A minibinder against Rhodococcus chorismate mutase

Chorismate mutase converts chorismate to prephenate on the pathway to phenylalanine and tyrosine. The target here is a chorismate mutase from Rhodococcus, possibly one domain of the full protein, and the site is a helical surface that mixes nonpolar and charged side chains. All structures and binding effects described here are inferred by computation, not observed in experiments.

Target sequence: MTVTSETFTPNPTALAGTAELDHVFDEIDRVDAEIVAAIRRRTGLAHHAGRLRRAGHGTVPAHTRREMAVLARFTAALGRDGSALAATLLRLGRDPLADAATYGQD

Starting minibinder, 84 residues: NNPDIEITIEKIGGKHHATVKALKDPLELQLIELTFRNADGVEVLLDFESNSVKEIKEMTDEVLHFADSMGWDLISLTATEVKQ

The site includes the target's nonpolar V60, P61, M68, L71, A72, A84 and A87, its basic R65, R80, R91 and R94, and its acidic E67. The binder meets it with its fourth strand, its first helix and nearby loops. Every swap is in the binder, and each variant is built on, and compared with, the running best, initially the starting design.

The predicted outcome of E49T+F66R is a large loss of binding. In the starting design, binder strand residue E49 only grazes the target's V60, while F66, on the binder's helix, rests against the target's M68 and L71. The variant cannot be placed on the target with confidence. A charge replacing an aromatic ring on this nonpolar patch is the likelier cause, although the two swaps are not separated.

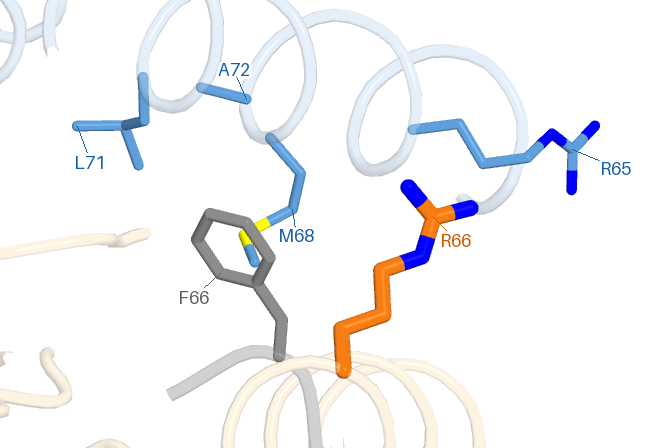
F66R beside the target's R65, M68, L71 and A72, with the old side chain gray, the new one orange and target residues blue. Throughout, dashed lines are the polar contacts of just the one model drawn; only those that persist from model to model count as bonds in the text.

Computationally, the binder carrying E55W+W72T binds far less well than the running best. Its original E55, on the helix, contacts the target's V60, and its loop residue W72 lies against the target's L71. No reliable binding arrangement emerges after the swaps. Added bulk at one position or the loss of a large ring at the other could be responsible.

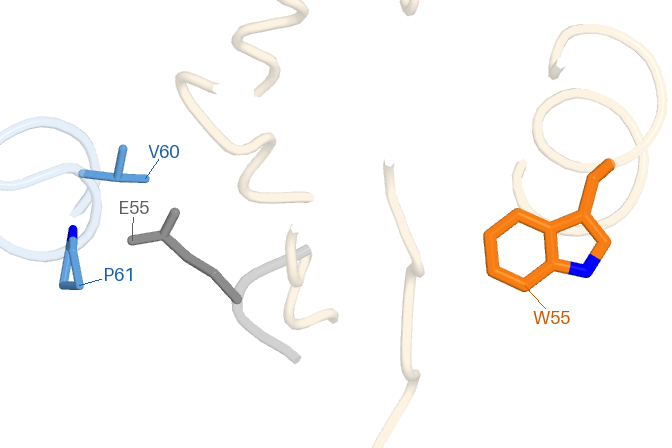
E55W near the target's V60 and P61, with the variant laid onto the earlier design's pose.

For E43F+F66Q, the modelled result is a large loss relative to the running best. Beforehand, the binder's E43 makes only glancing contact with the target's A87, whereas its F66 covers the target's M68 and L71. The variant's placement is too uncertain to give new contacts. As with arginine at position 66, a polar side chain seems a poor substitute for the ring, though E43F may contribute.

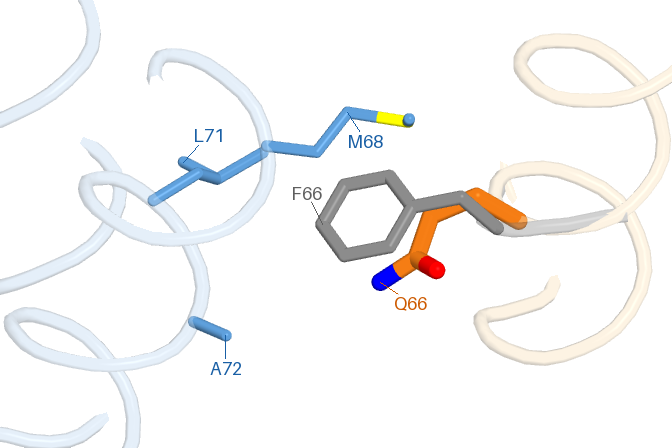
F66Q with the target's M68, L71 and A72.

With V42T, predicted affinity improves greatly over the running best, and the swap is carried forward. Both side chains sit on the binder's strand against the target's A84; threonine keeps valine's branched shape but exchanges a methyl for a hydroxyl. Elsewhere, binder D47 gains a backbone hydrogen bond to target T64 and loses its salt bridge with target R94. Binder E55 leaves target V60, and binder D40 approaches the like-charged target D81. These changes suggest a shift in seating, but do not explain so large a gain.

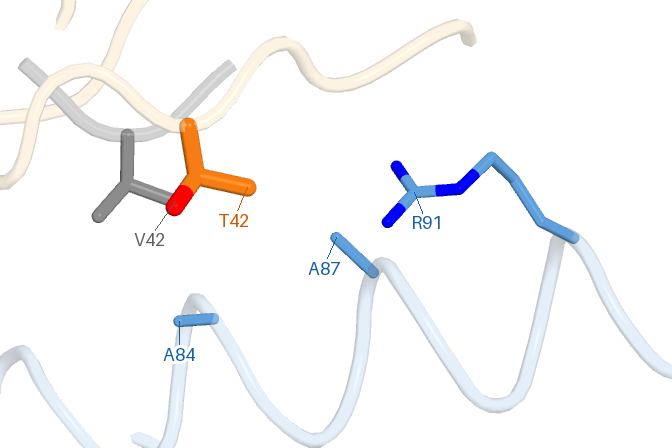
V42T with the target's A84, A87 and R91.

The variant E28P+L45M is classed as neutral in predicted affinity and is not retained. Binder position 28 lies in a loop and has no steady contact with the target as either residue. On the strand, M45 reproduces both the backbone hydrogen bond and the packing that L45 makes with the target's R94. Either nonpolar side chain can presumably lie along the arginine.

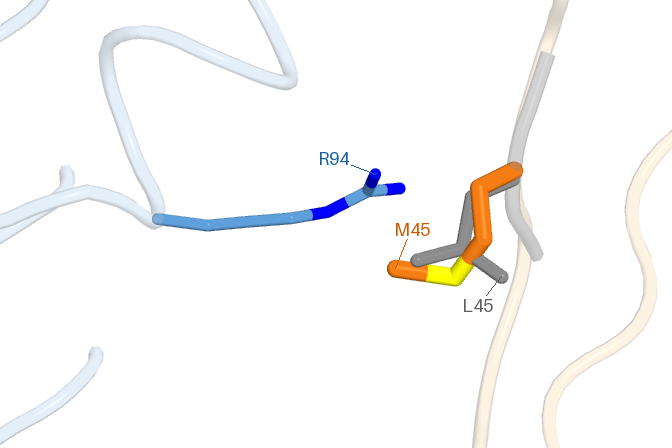
L45M beside the target's R94.

The L45D+E62W variant is expected to bind the target far worse. In the running best, binder L45 lies against target R94, while binder E62, on the helix, contacts target R65 and M68 and forms a salt bridge with the arginine. The variant yields no trustworthy complex. Tryptophan cannot supply that charge pair, and aspartate offers little nonpolar surface, so either swap could do harm. An acid placed near an arginine does not guarantee a useful interaction.

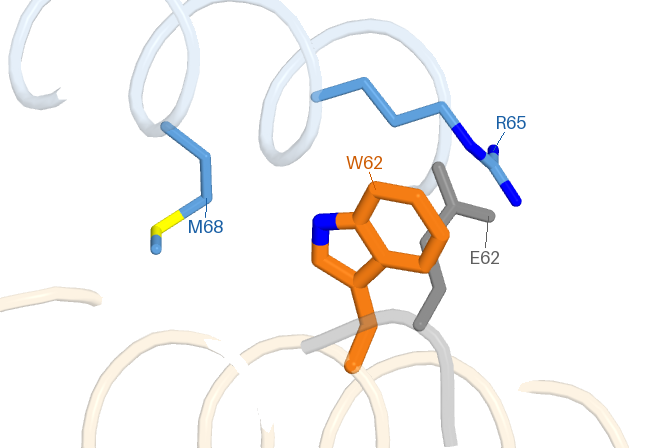
E62W with the target's R65 and M68.

The predicted outcome of D47L is essentially no change, and the running best stands. On the binder's strand, D47 makes a backbone hydrogen bond to target T64 but sits near the negative charge of target E67. Leucine shows neither interaction and instead leans on target R94. Relief of repulsion and new packing may roughly offset the lost bond.

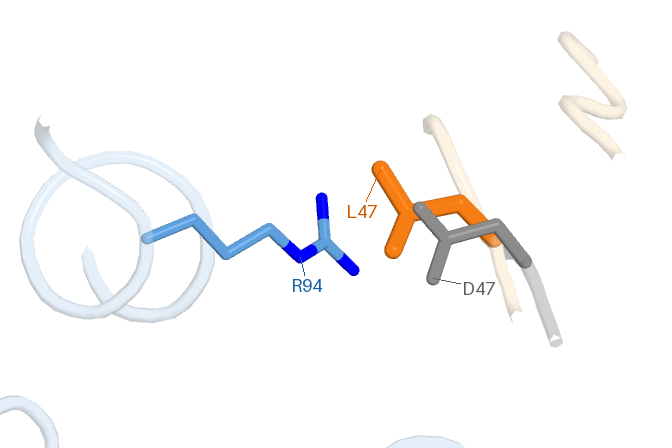
D47L beside the target's R94.

Computationally, the binder carrying N2S+L46F binds less well than the running best. Binder position 2, in a loop, makes no lasting target contact before or after. At strand position 46, phenylalanine touches the same target residues as leucine, M68 and L71. Meanwhile, binder D47 trades its hydrogen bond to target T64 for a salt bridge with target R94 and moves away from target E67, and binder E62 loses packing against target R65. In this setting the larger ring may disturb its neighbors without gaining a partner.

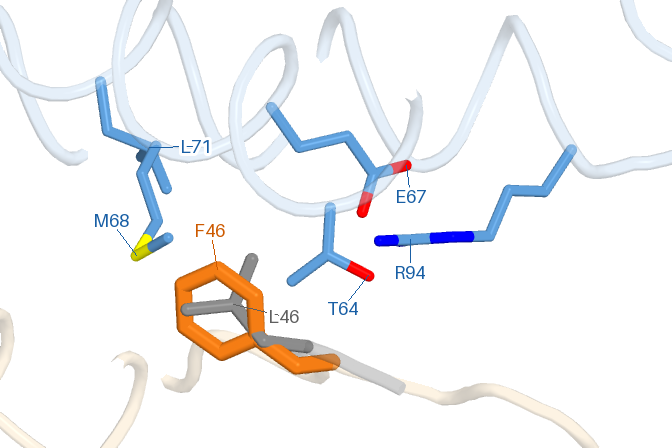
L46F among the target's T64, E67, M68, L71 and R94.

For T42Y+E43A, the modelled result is a loss relative to the running best. The binder's Y42 still meets the target's A84, but the backbone hydrogen bond from binder E43 to target R91 disappears, and the alanine only brushes target A87. A new hydrogen bond between binder N38 and target S83, and new contact between binder V44 and target A87, do not compensate. Since alanine retains the same backbone groups, the missing bond suggests a displaced strand, perhaps from the tyrosine's bulk.

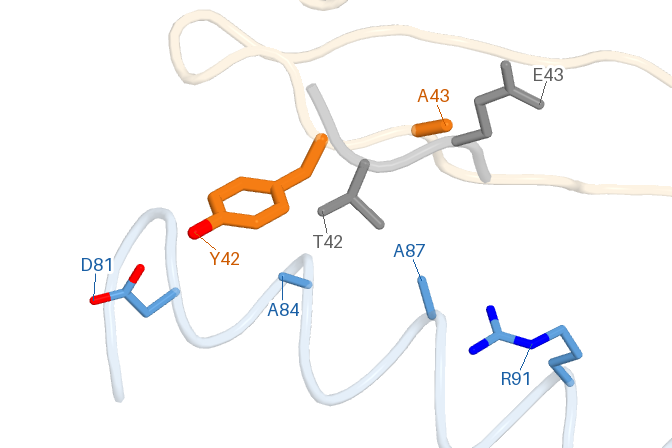
T42Y+E43A with the target's D81, A84, A87 and R91.

With A39S+E62Q, predicted affinity falls below that of the running best. Binder loop position 39 skims the target's R80 as either residue. At binder position 62, glutamine hydrogen bonds to the target's R65, but the salt bridge and the packing against target R65 and M68 are gone. Glutamine is nearly the size of glutamate, so the missing charge is the likely explanation, although A39S is not tested separately.

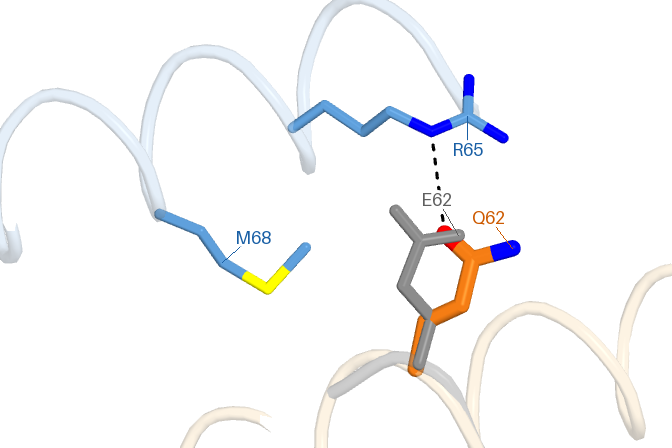
E62Q with the target's R65 and M68.

The single swap T42M is classed as reducing predicted affinity. Methionine keeps threonine's contact with the target's A84 and extends to its A87, while binder N38 gains a hydrogen bond to target S83. More contacts therefore need not mean a better fit. Together with the valine and tyrosine designs, this suggests that position 42 suits a side chain that is both small and polar.

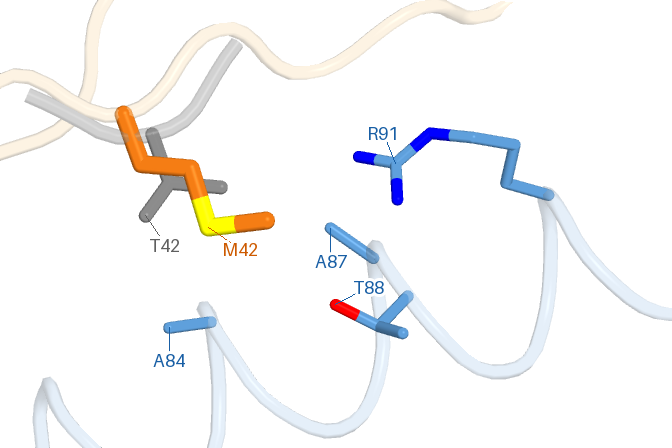
T42M with the target's A84, A87, T88 and R91.

The F66V variant is expected to bind the target far worse. In the running best, the binder's F66 spans the target's M68, L71 and A72; with valine, the binder has no well-defined position on the target. This swap isolates position 66 and indicates that nonpolar character alone is insufficient. Valine probably lacks the reach to cover the patch, and its branching is also less favorable in a helix.

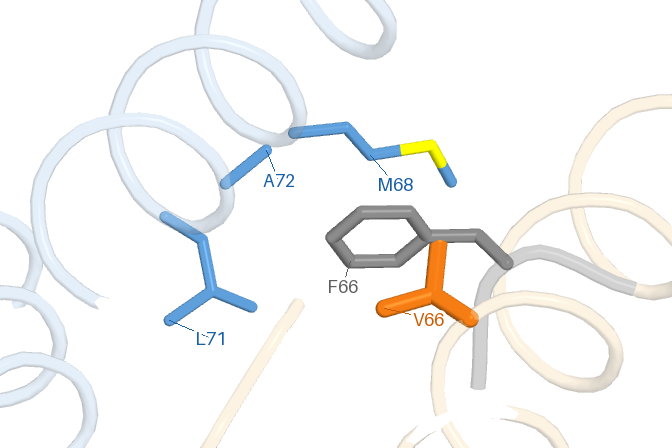
F66V with the target's M68, L71 and A72.

The predicted outcome of L45M+W72F is an improvement, and both swaps join the running best. Binder M45 preserves leucine's backbone hydrogen bond and packing with target R94. In the binder's loop, F72 meets target S83 where tryptophan met target L71. Binder M70 also gains contact with target A72, and binder D40 is no longer close to target D81. Because L45M is neutral alongside E28P, the smaller ring at 72 is the more plausible source of the gain, though no variant isolates it.

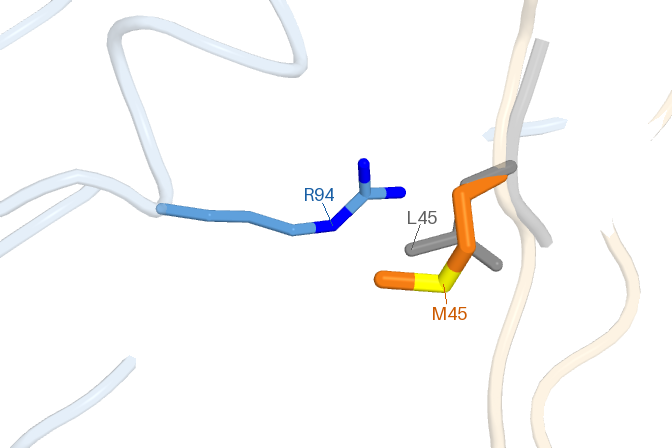
L45M and the neighboring target residue R94.

Computationally, the binder carrying D25P+L46F binds better than the running best, and both swaps are carried forward. Binder loop position 25 has no steady target contact in either form, though proline may stiffen the loop. Binder L46 at this stage contacts only target M68, whereas F46 reaches target E67, M68 and L71, and binder F72 shifts from target S83 to L71. The contrast with N2S+L46F suggests that context matters: M45 and the smaller F72 may help accommodate the ring. The accompanying swap also differs, however, so D25P could account for the gain.

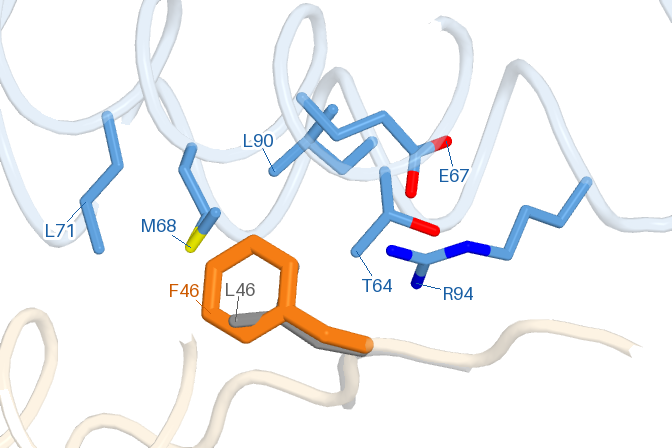
L46F among the target's T64, E67, M68, L71, L90 and R94.

For F46V, the modelled result is a large loss relative to the running best. Valine gives up the ring's contacts with the target's E67, M68 and L71 and scarcely reaches its T64 and R94. Binder V63 also loses target M68, and binder F72 loses target L71. Shortening this one side chain appears to loosen a whole nonpolar cluster shared by strand, helix and loop.

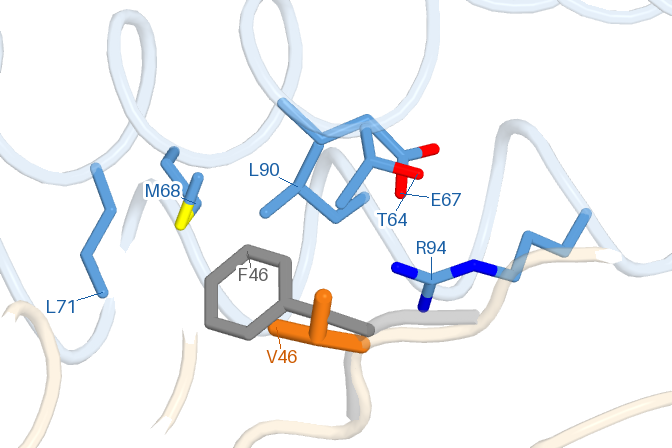
F46V among the target's T64, E67, M68, L71, L90 and R94.

With M45K+F66M, predicted affinity drops far below that of the running best. Binder K45 keeps the backbone hydrogen bond to target R94 but loses methionine's packing there, plausibly because both side chains are positive. Binder M66 still touches target M68 and L71 but misses A72. Elsewhere, binder E62 loses packing against target R65 and M68, while binder M59 and F72 pick up target R65 and S83, respectively. Both swaps remove contact, and their shares of the loss cannot be separated.

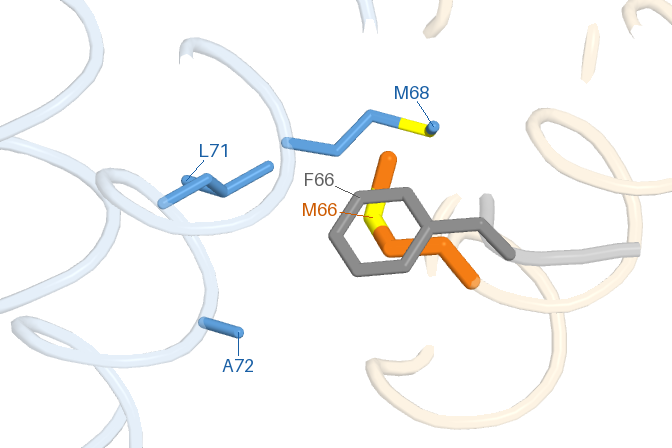
F66M with the target's M68, L71 and A72.

The variant F48N+E62R is classed as strongly reducing predicted affinity. On the binder's strand, N48 still meets the target's V60, though with less nonpolar surface than phenylalanine. Binder R62 remains against target R65 and M68, but a salt bridge becomes a pair of neighboring positive charges, and binder V63 loses contact with target M68. Repulsion is a reasonable inference, consistent with the other variants lacking E62, although F48N may add to the cost.

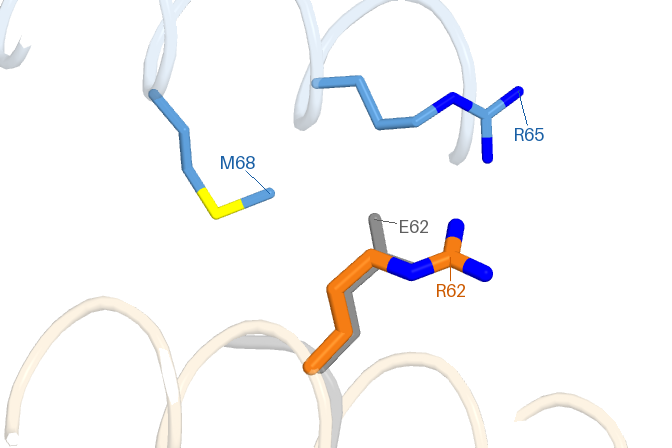
E62R with the target's R65 and M68.

The best design overall carries D25P+V42T+L45M+L46F+W72F. It is predicted to bind far better than the starting design, and its interface is modelled with confidence.

Final sequence: NNPDIEITIEKIGGKHHATVKALKPPLELQLIELTFRNADGTEVMFDFESNSVKEIKEMTDEVLHFADSMGFDLISLTATEVKQ

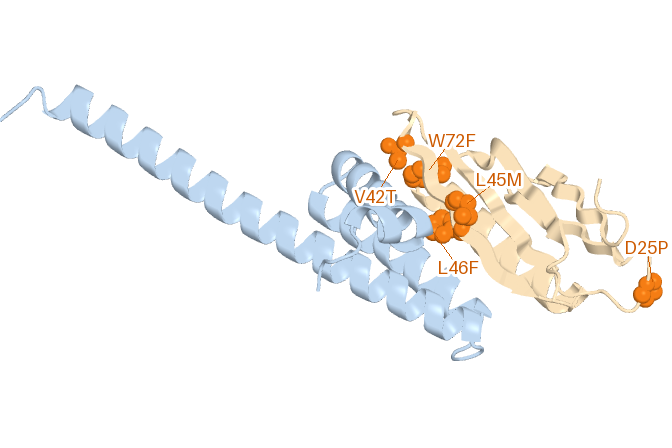
The whole final complex, with the target pale blue, the binder pale orange and side chains that differ from the start as orange spheres.

Against this target, the predictions favor broad nonpolar coverage of M68 and L71. The binder supplies it with phenylalanines at 46 and 66, supported by V44, V63, M70 and F72. Valine at either 46 or 66 is very costly, and every variant that replaces F66 fares far worse. The ring at 46 is favored in the company of P25, M45 and F72, and may not transfer to other backgrounds.

Around that center, the predictions favor glutamate at binder position 62 to pair with target R65, a small polar threonine at 42 beside target A84, and methionine or leucine at 45 along target R94. The best design also keeps backbone hydrogen bonds from its strand to target T64, R91 and R94, and a salt bridge from its D40 to target R80. Binder position 47 tolerates either aspartate or leucine. The choices to avoid are long or bulky side chains at 42 and, on the less direct evidence of paired swaps, a charge at 45, loss of the negative charge at 62, and loss of the aromatic ring at 72.